# A helical minibinder against a Persicobacter STAS/SEC14 protein

The binder covered a mixed surface on a STAS/SEC14 domain-containing protein from Persicobacter: the face of a helix, the edge of a neighboring sheet, and adjoining loops. Its second and third helices lay against this site.

Target sequence: MIVFQTEYVDLIYNTEFQAVELIWKDVFTTEEYQKTVDEALRLMRVKKLSRWISDLRGLPSPPDHSLTWIGQQRFERVRKIPAMEVILITGTKASIMIYGQKMADILDKKFPNAHIQLEINRKNAHLWFQSPYQNTYRHPSLI

Starting binder, 68 residues: MEREFRALRRELERVRRPARRSDRKFERFLTLALAVQRKARRSPDYREYKARTDRLIRLGERFYERNA

Predicted starting complex, target first:
Amino acid sequence: MIVFQTEYVDLIYNTEFQAVELIWKDVFTTEEYQKTVDEALRLMRVKKLSRWISDLRGLPSPPDHSLTWIGQQRFERVRKIPAMEVILITGTKASIMIYGQKMADILDKKFPNAHIQLEINRKNAHLWFQSPYQNTYRHPSLI
Amino acid sequence: MEREFRALRRELERVRRPARRSDRKFERFLTLALAVQRKARRSPDYREYKARTDRLIRLGERFYERNA
Repeated sequence: MIVFQTEYVDLIYNTEFQAVELIWKDVFTTEEYQKTVDEALRLMRVKKLSRWISDLRGLPSPPDHSLTWIGQQRFERVRKIPAMEVILITGTKASIMIYGQKMADILDKKFPNAHIQLEINRKNAHLWFQSPYQNTYRHPSLI
Repeated sequence: MEREFRALRRELERVRRPARRSDRKFERFLTLALAVQRKARRSPDYREYKARTDRLIRLGERFYERNA
């Protein structure tokens, strides 16, 4: 369900995975990025979501100013979300993959209890959510 | 997972070795790294495997960006 739409981004409430989903389509300013993140965080709060999908494949170039802005934010409410999961869909362009890893590194530092993951396409992102991390647990002490 | 990490280190070496940077080699390396992380998600040692893979990704980025 499209919640917010601009020339540079679609904000979607993904009901299948109970996630906010951002599909980036074009260049944006720092102010536009801030507005988009604020709307996405509002949606997470209102719908009690803990999953964030950011699809970077439509970006024409790496928006490095977003790294600066993210690095400056405190995100006090977001830090309280238990088991937060963030998927960055990069595609296979080297410049966007590098941008995605730099963003993930910043997010890992800010949210040490969150799970931050890159994937190359939407199918792999969906497989990530469908693969519970405890599926293969075995009892370590008695073997 | 050790088999997967050996394959990933071989791809990392292909990113490191060239005198000129190659988008194709880096893209192949990172795609494999992400597949390794996806496979590791089912393991009780997931956080360790994620951290090891992330370190290799950062090395690959440094090699890629260092080459002109």

All structures and outcomes here were computed, and none was tested experimentally. Each candidate was compared with the parent sequence, the best design up to that point.

## L34→I

The predicted effect of L34→I, in the binder's second helix, was strongly positive, and the edit was kept. Both side chains packed against the target's strand residues L118 and E119. Elsewhere, binder Y46 reached target H115 and binder D54 hydrogen-bonded to target Q101, while binder R41 lost its salt bridge to target E85. Isoleucine's branching may have reseated the helix, but the contacts did not explain so large a gain.

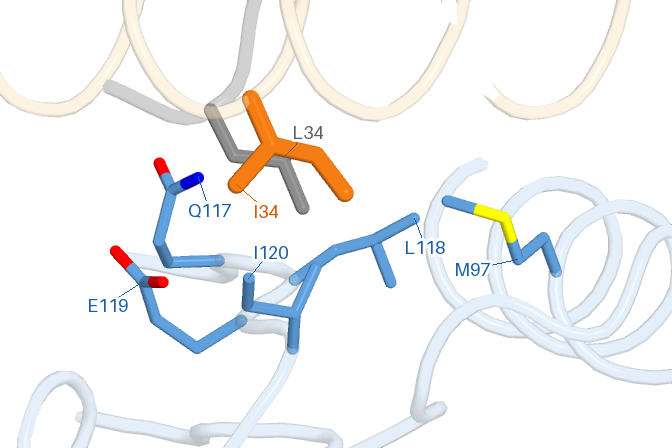
L34→I near target L118 and E119, with the old side chain gray, the new one orange and target residues blue. Here and below, any dashes link polar atoms that lie close in one sampled model; the text follows the consensus of the predictions, so the two can differ.

## L30→M

One turn earlier, L30→M had a positive predicted effect and was carried forward. Methionine rested on target M97, as leucine had, and binder E27 regained contact with M97. A flexible, unbranched side chain may have fitted this nonpolar spot more closely.

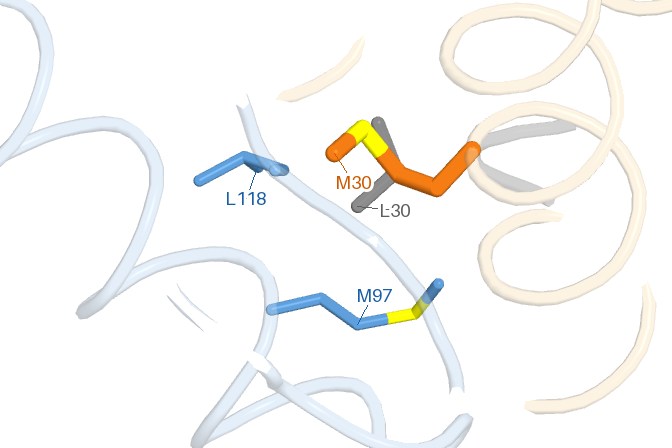
L30→M beside target M97 and L118.

## E61→I

In the third helix, E61→I gave a positive predicted effect and joined the parent sequence. Glutamate had packed on target I98; isoleucine covered both I98 and Q101. Replacing a charge with hydrocarbon probably suited the greasy I98 side chain.

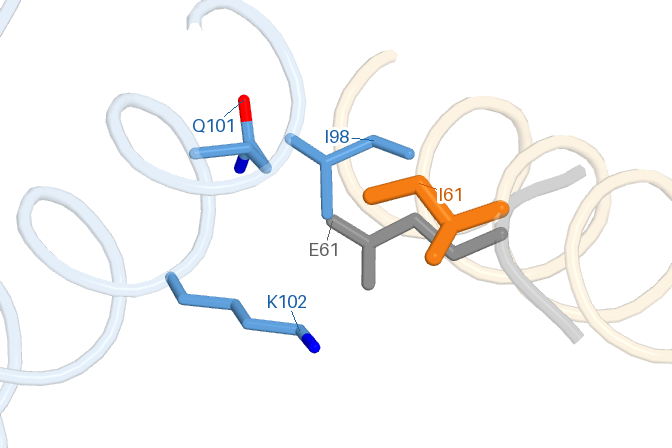
E61→I with target I98, Q101 and K102.

## R42→P

The predicted effect of R42→P was neutral, and the parent sequence stayed. In the loop between the contacting helices, arginine had grazed target Q134, and proline only brushed target Y133. Neither had much surface to grip.

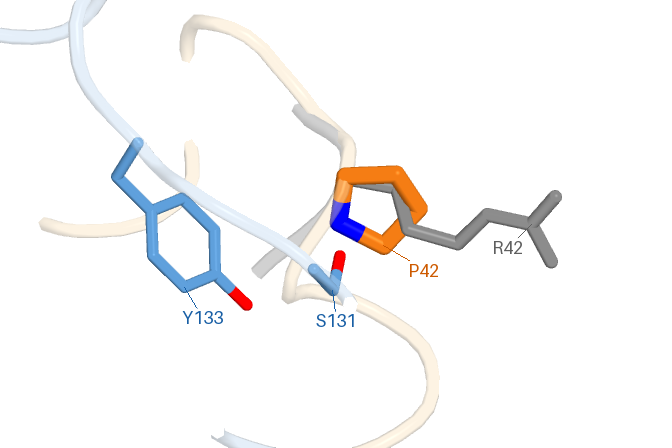
R42→P near target S131 and Y133.

## E27→K and R42→Y

Together, E27→K and R42→Y made no appreciable predicted difference and were dropped. Binder E27 had packed on target T92, K93 and A94 and hydrogen-bonded to the A94 backbone; lysine retained only T92. The new tyrosine packed on target P132 and hydrogen-bonded to the backbone of target Q130. A loss and a gain may have cancelled, or both may have mattered little.

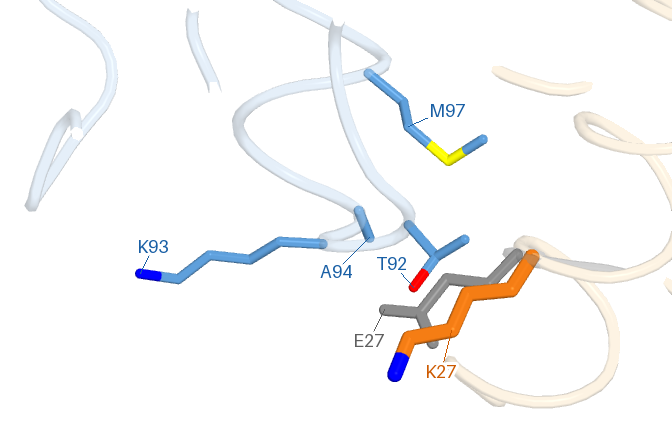
E27→K with target T92, K93, A94 and M97.

## D54→N

For D54→N, the predicted effect was negligible, and aspartate remained. It had hydrogen-bonded to target Q101 while lying near the like charges of target D105 and D108. Asparagine removed that repulsion but made only glancing contact with Q101 and D108, and binder R47 lost backbone hydrogen bonds to target N113 and A114. These losses may have offset the electrostatic relief.

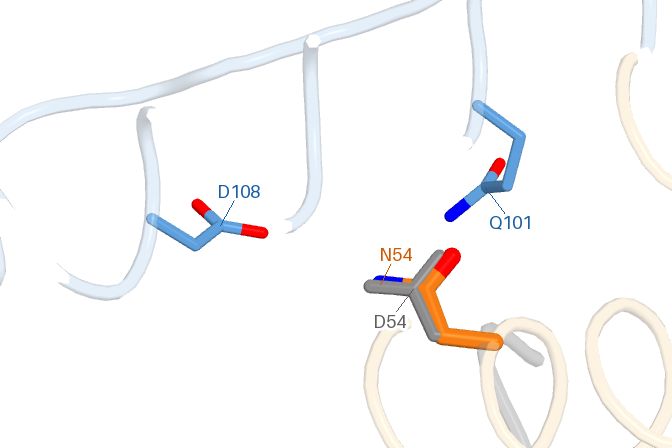
D54→N near target Q101 and D108.

## R42→P and N67→K

The pair R42→P and N67→K had a positive predicted effect, and both edits entered the parent sequence. Proline, like arginine, only skimmed target Q134, and binder position 67, near the C-terminus, made no lasting target contact before or after. Since R42→P alone had been neutral, the gain presumably required the lysine, by itself or with proline. The contacts did not reveal why.

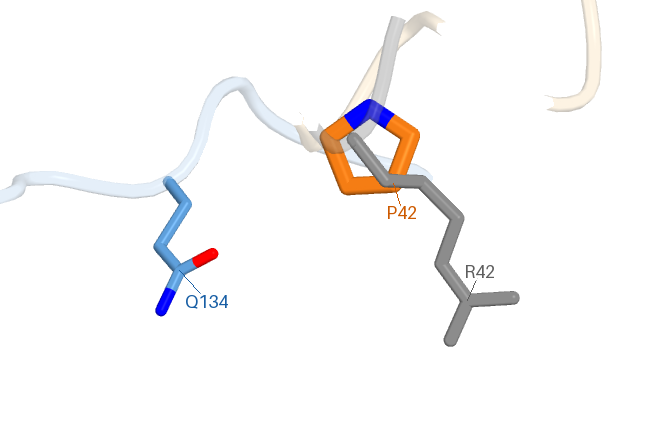
R42→P beside target Q134.

## R38→M and Y64→F

Combining R38→M with Y64→F produced a large negative predicted effect, and both were discarded. Binder R38 had formed a salt bridge with target E119, and binder Y64 had lain against target A94 and I98. The candidate lacked that charge and the tyrosine hydroxyl, and could not be placed reliably on the target. Either edit, or both, could have been responsible.

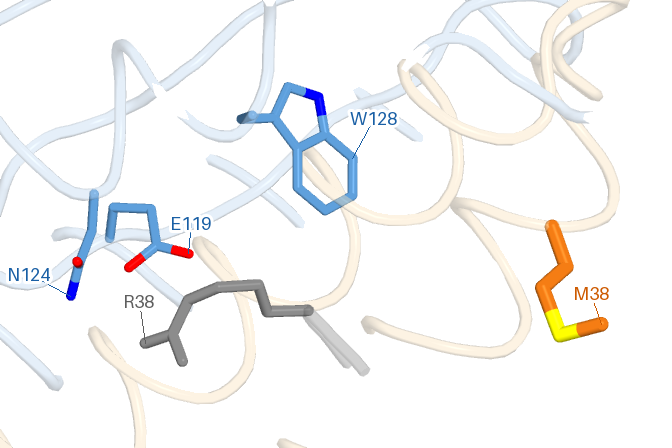
R38→M with target E119, N124 and W128, the candidate laid onto the earlier design's pose.

## I34→S

With I34→S, the predicted effect was strongly negative, so isoleucine stayed. Serine gave up the packing on target L118 and E119, instead hydrogen-bonding to E119 and touching target N124. The binder shifted, and its F26 moved from target A94 and I98 to T92 and M97. A small polar residue apparently could not replace the nonpolar bulk that held the helix in position.

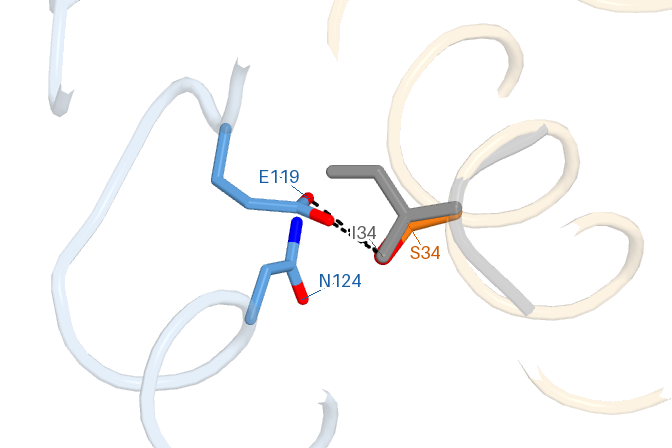
I34→S with target E119 and N124, the old binder laid onto the new pose.

## R41→N

R41→N carried a large negative predicted effect and was rejected. At the end of the second helix, arginine had made a salt bridge with target E85, hydrogen-bonded to the backbone of target W128, and packed on W128, S131 and Y133. Asparagine held no stable contact, and the binder moved. It was probably too short and polar to cover this aromatic patch.

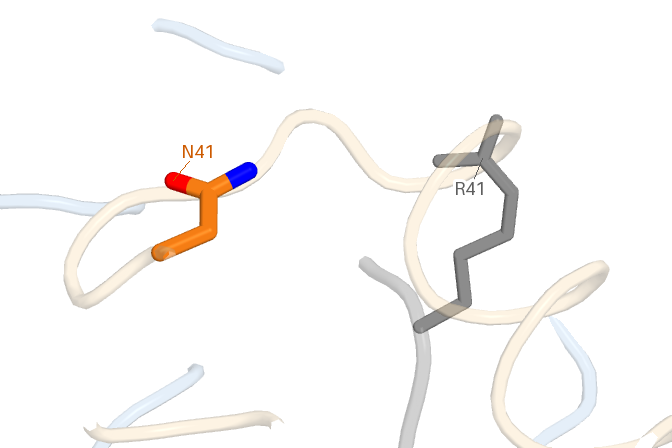
R41→N, with the old binder laid onto the new pose and no target residue close enough to draw.

## R41→I

The candidate bearing R41→I showed essentially no predicted change, and arginine was retained. Isoleucine lost the salt bridge and hydrogen bond but still packed on target W128. Set beside asparagine, this suggested that covering the tryptophan mattered more than pairing with target E85.

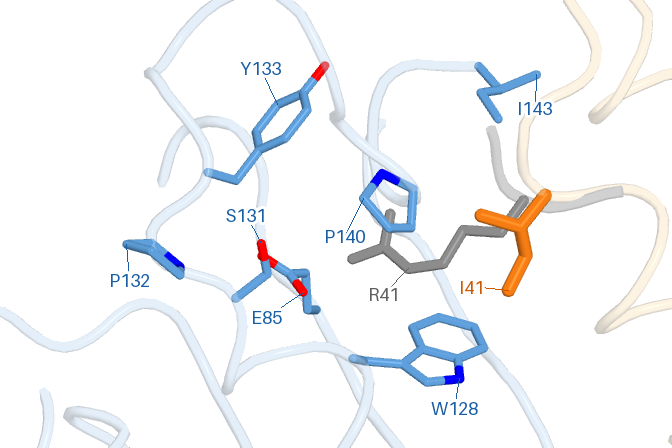
R41→I with target E85, W128, S131 and Y133.

## I34→L

The reversion I34→L was neutral in its predicted effect and was not adopted. Leucine packed on target L118 and E119 just as isoleucine had. The earlier advantage of isoleucine therefore seemed to depend on the surrounding sequence, which had since changed.

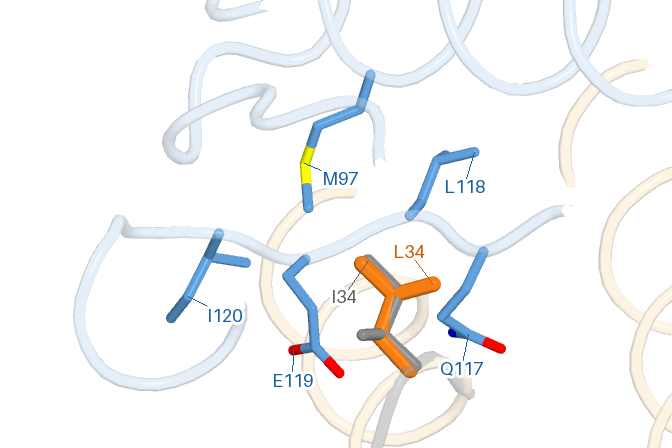
I34→L near target Q117, L118 and E119.

## Y46→H

Little predicted effect followed from Y46→H, and the parent sequence stood. Early in the third helix, tyrosine had packed on target H115 and W128 and hydrogen-bonded to target Q117. The smaller histidine ring only grazed H115 and Y133 of the target, suggesting that tyrosine's particular contacts were dispensable.

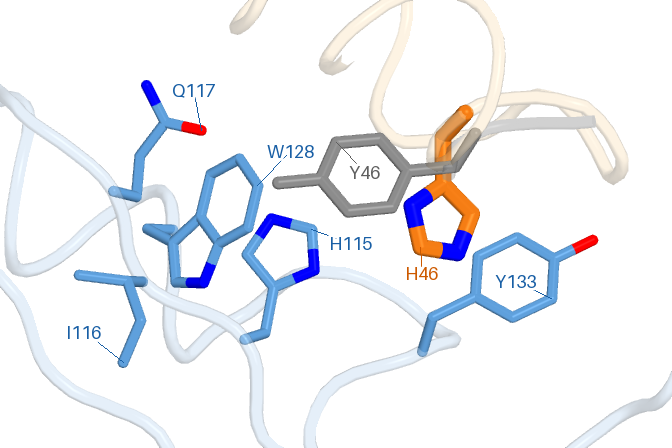
Y46→H with target H115, Q117, W128 and Y133.

## P42→N

P42→N had no clear predicted effect and was set aside. A fleeting contact with target Q134 gave way to one with target Y137. Proline's rigidity did not appear necessary in this loop.

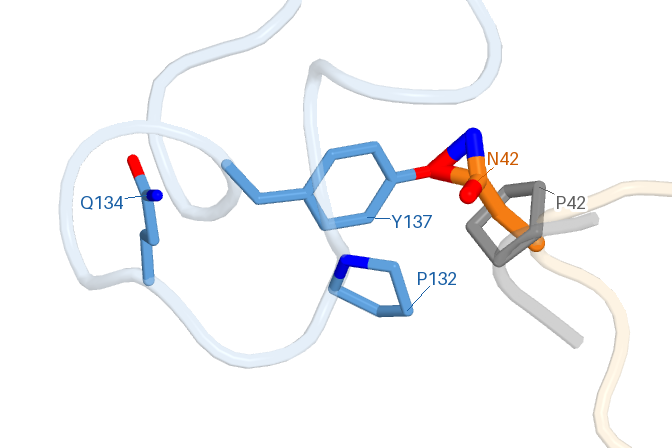
P42→N near target P132, Q134 and Y137.

## F26→Y and Y46→T

The joint predicted effect of F26→Y and Y46→T was sharply negative, and neither was kept. Binder F26 had packed on target A94 and I98, and binder Y46 on target H115 and W128; the candidate had no dependable binding geometry. The added hydroxyl may have intruded on a nonpolar patch, or threonine may have lacked the ring that histidine preserved. The two could not be separated.

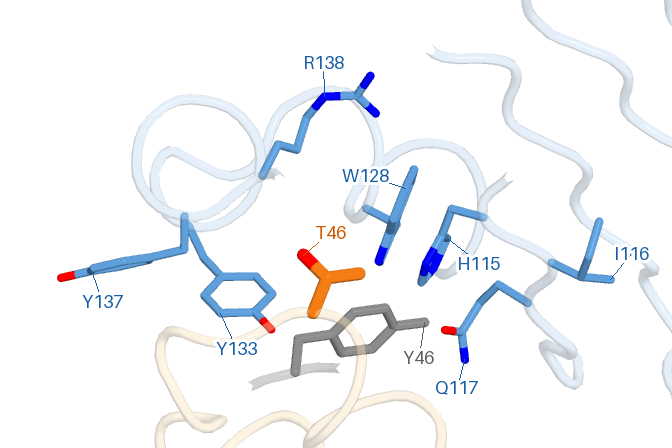
Y46→T with target H115, Q117, W128 and Y133.

## E65→G

Near the end of the third helix, E65→G had a neutral predicted effect, and glutamate stayed. Its salt bridge to target K102 disappeared, and glycine made no persistent contact. Water competes well for exposed charges, which may explain why this pair contributed little.

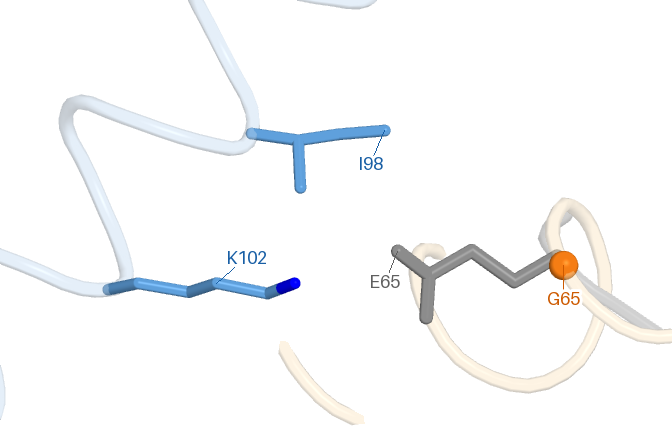
E65→G beside target I98 and K102.

## The resulting design

The best design carried L30→M, L34→I, R42→P, E61→I and N67→K. It was predicted to be far better than the start, with a confidently modelled interface.

Final binder: MEREFRALRRELERVRRPARRSDRKFERFMTLAIAVQRKARPSPDYREYKARTDRLIRLGIRFYERKA

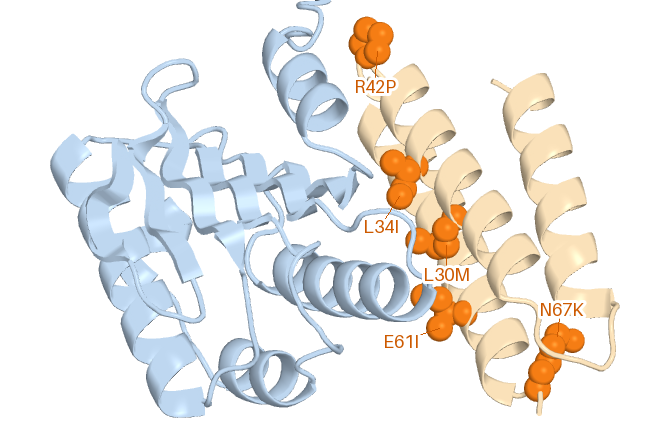
The final complex, with the target pale blue, the binder pale orange and side chains differing from the start as orange spheres.

## What this target wants

The predictions favored nonpolar cover for the target's helix and sheet edge: binder M30 on target M97, binder I61 on target I98 and Q101, and isoleucine or leucine at binder position 34 on target L118 and E119. Position 41 needed a side chain able to pack on target W128, whether arginine or isoleucine. Small polar residues at 34 or 41 displaced the binder and are best avoided.

Binder F26 and Y64 on target A94 and I98, binder R38 paired with target E119, and a ring at binder position 46 are prudent to keep, although that evidence came from paired edits. Lysine at 67 may help, for reasons the contacts did not show. The predictions were most permissive at loop position 42 and tolerated removing the charge at binder position 54 or 65. Overall, they favored well-fitted packing over any individually tested salt bridge.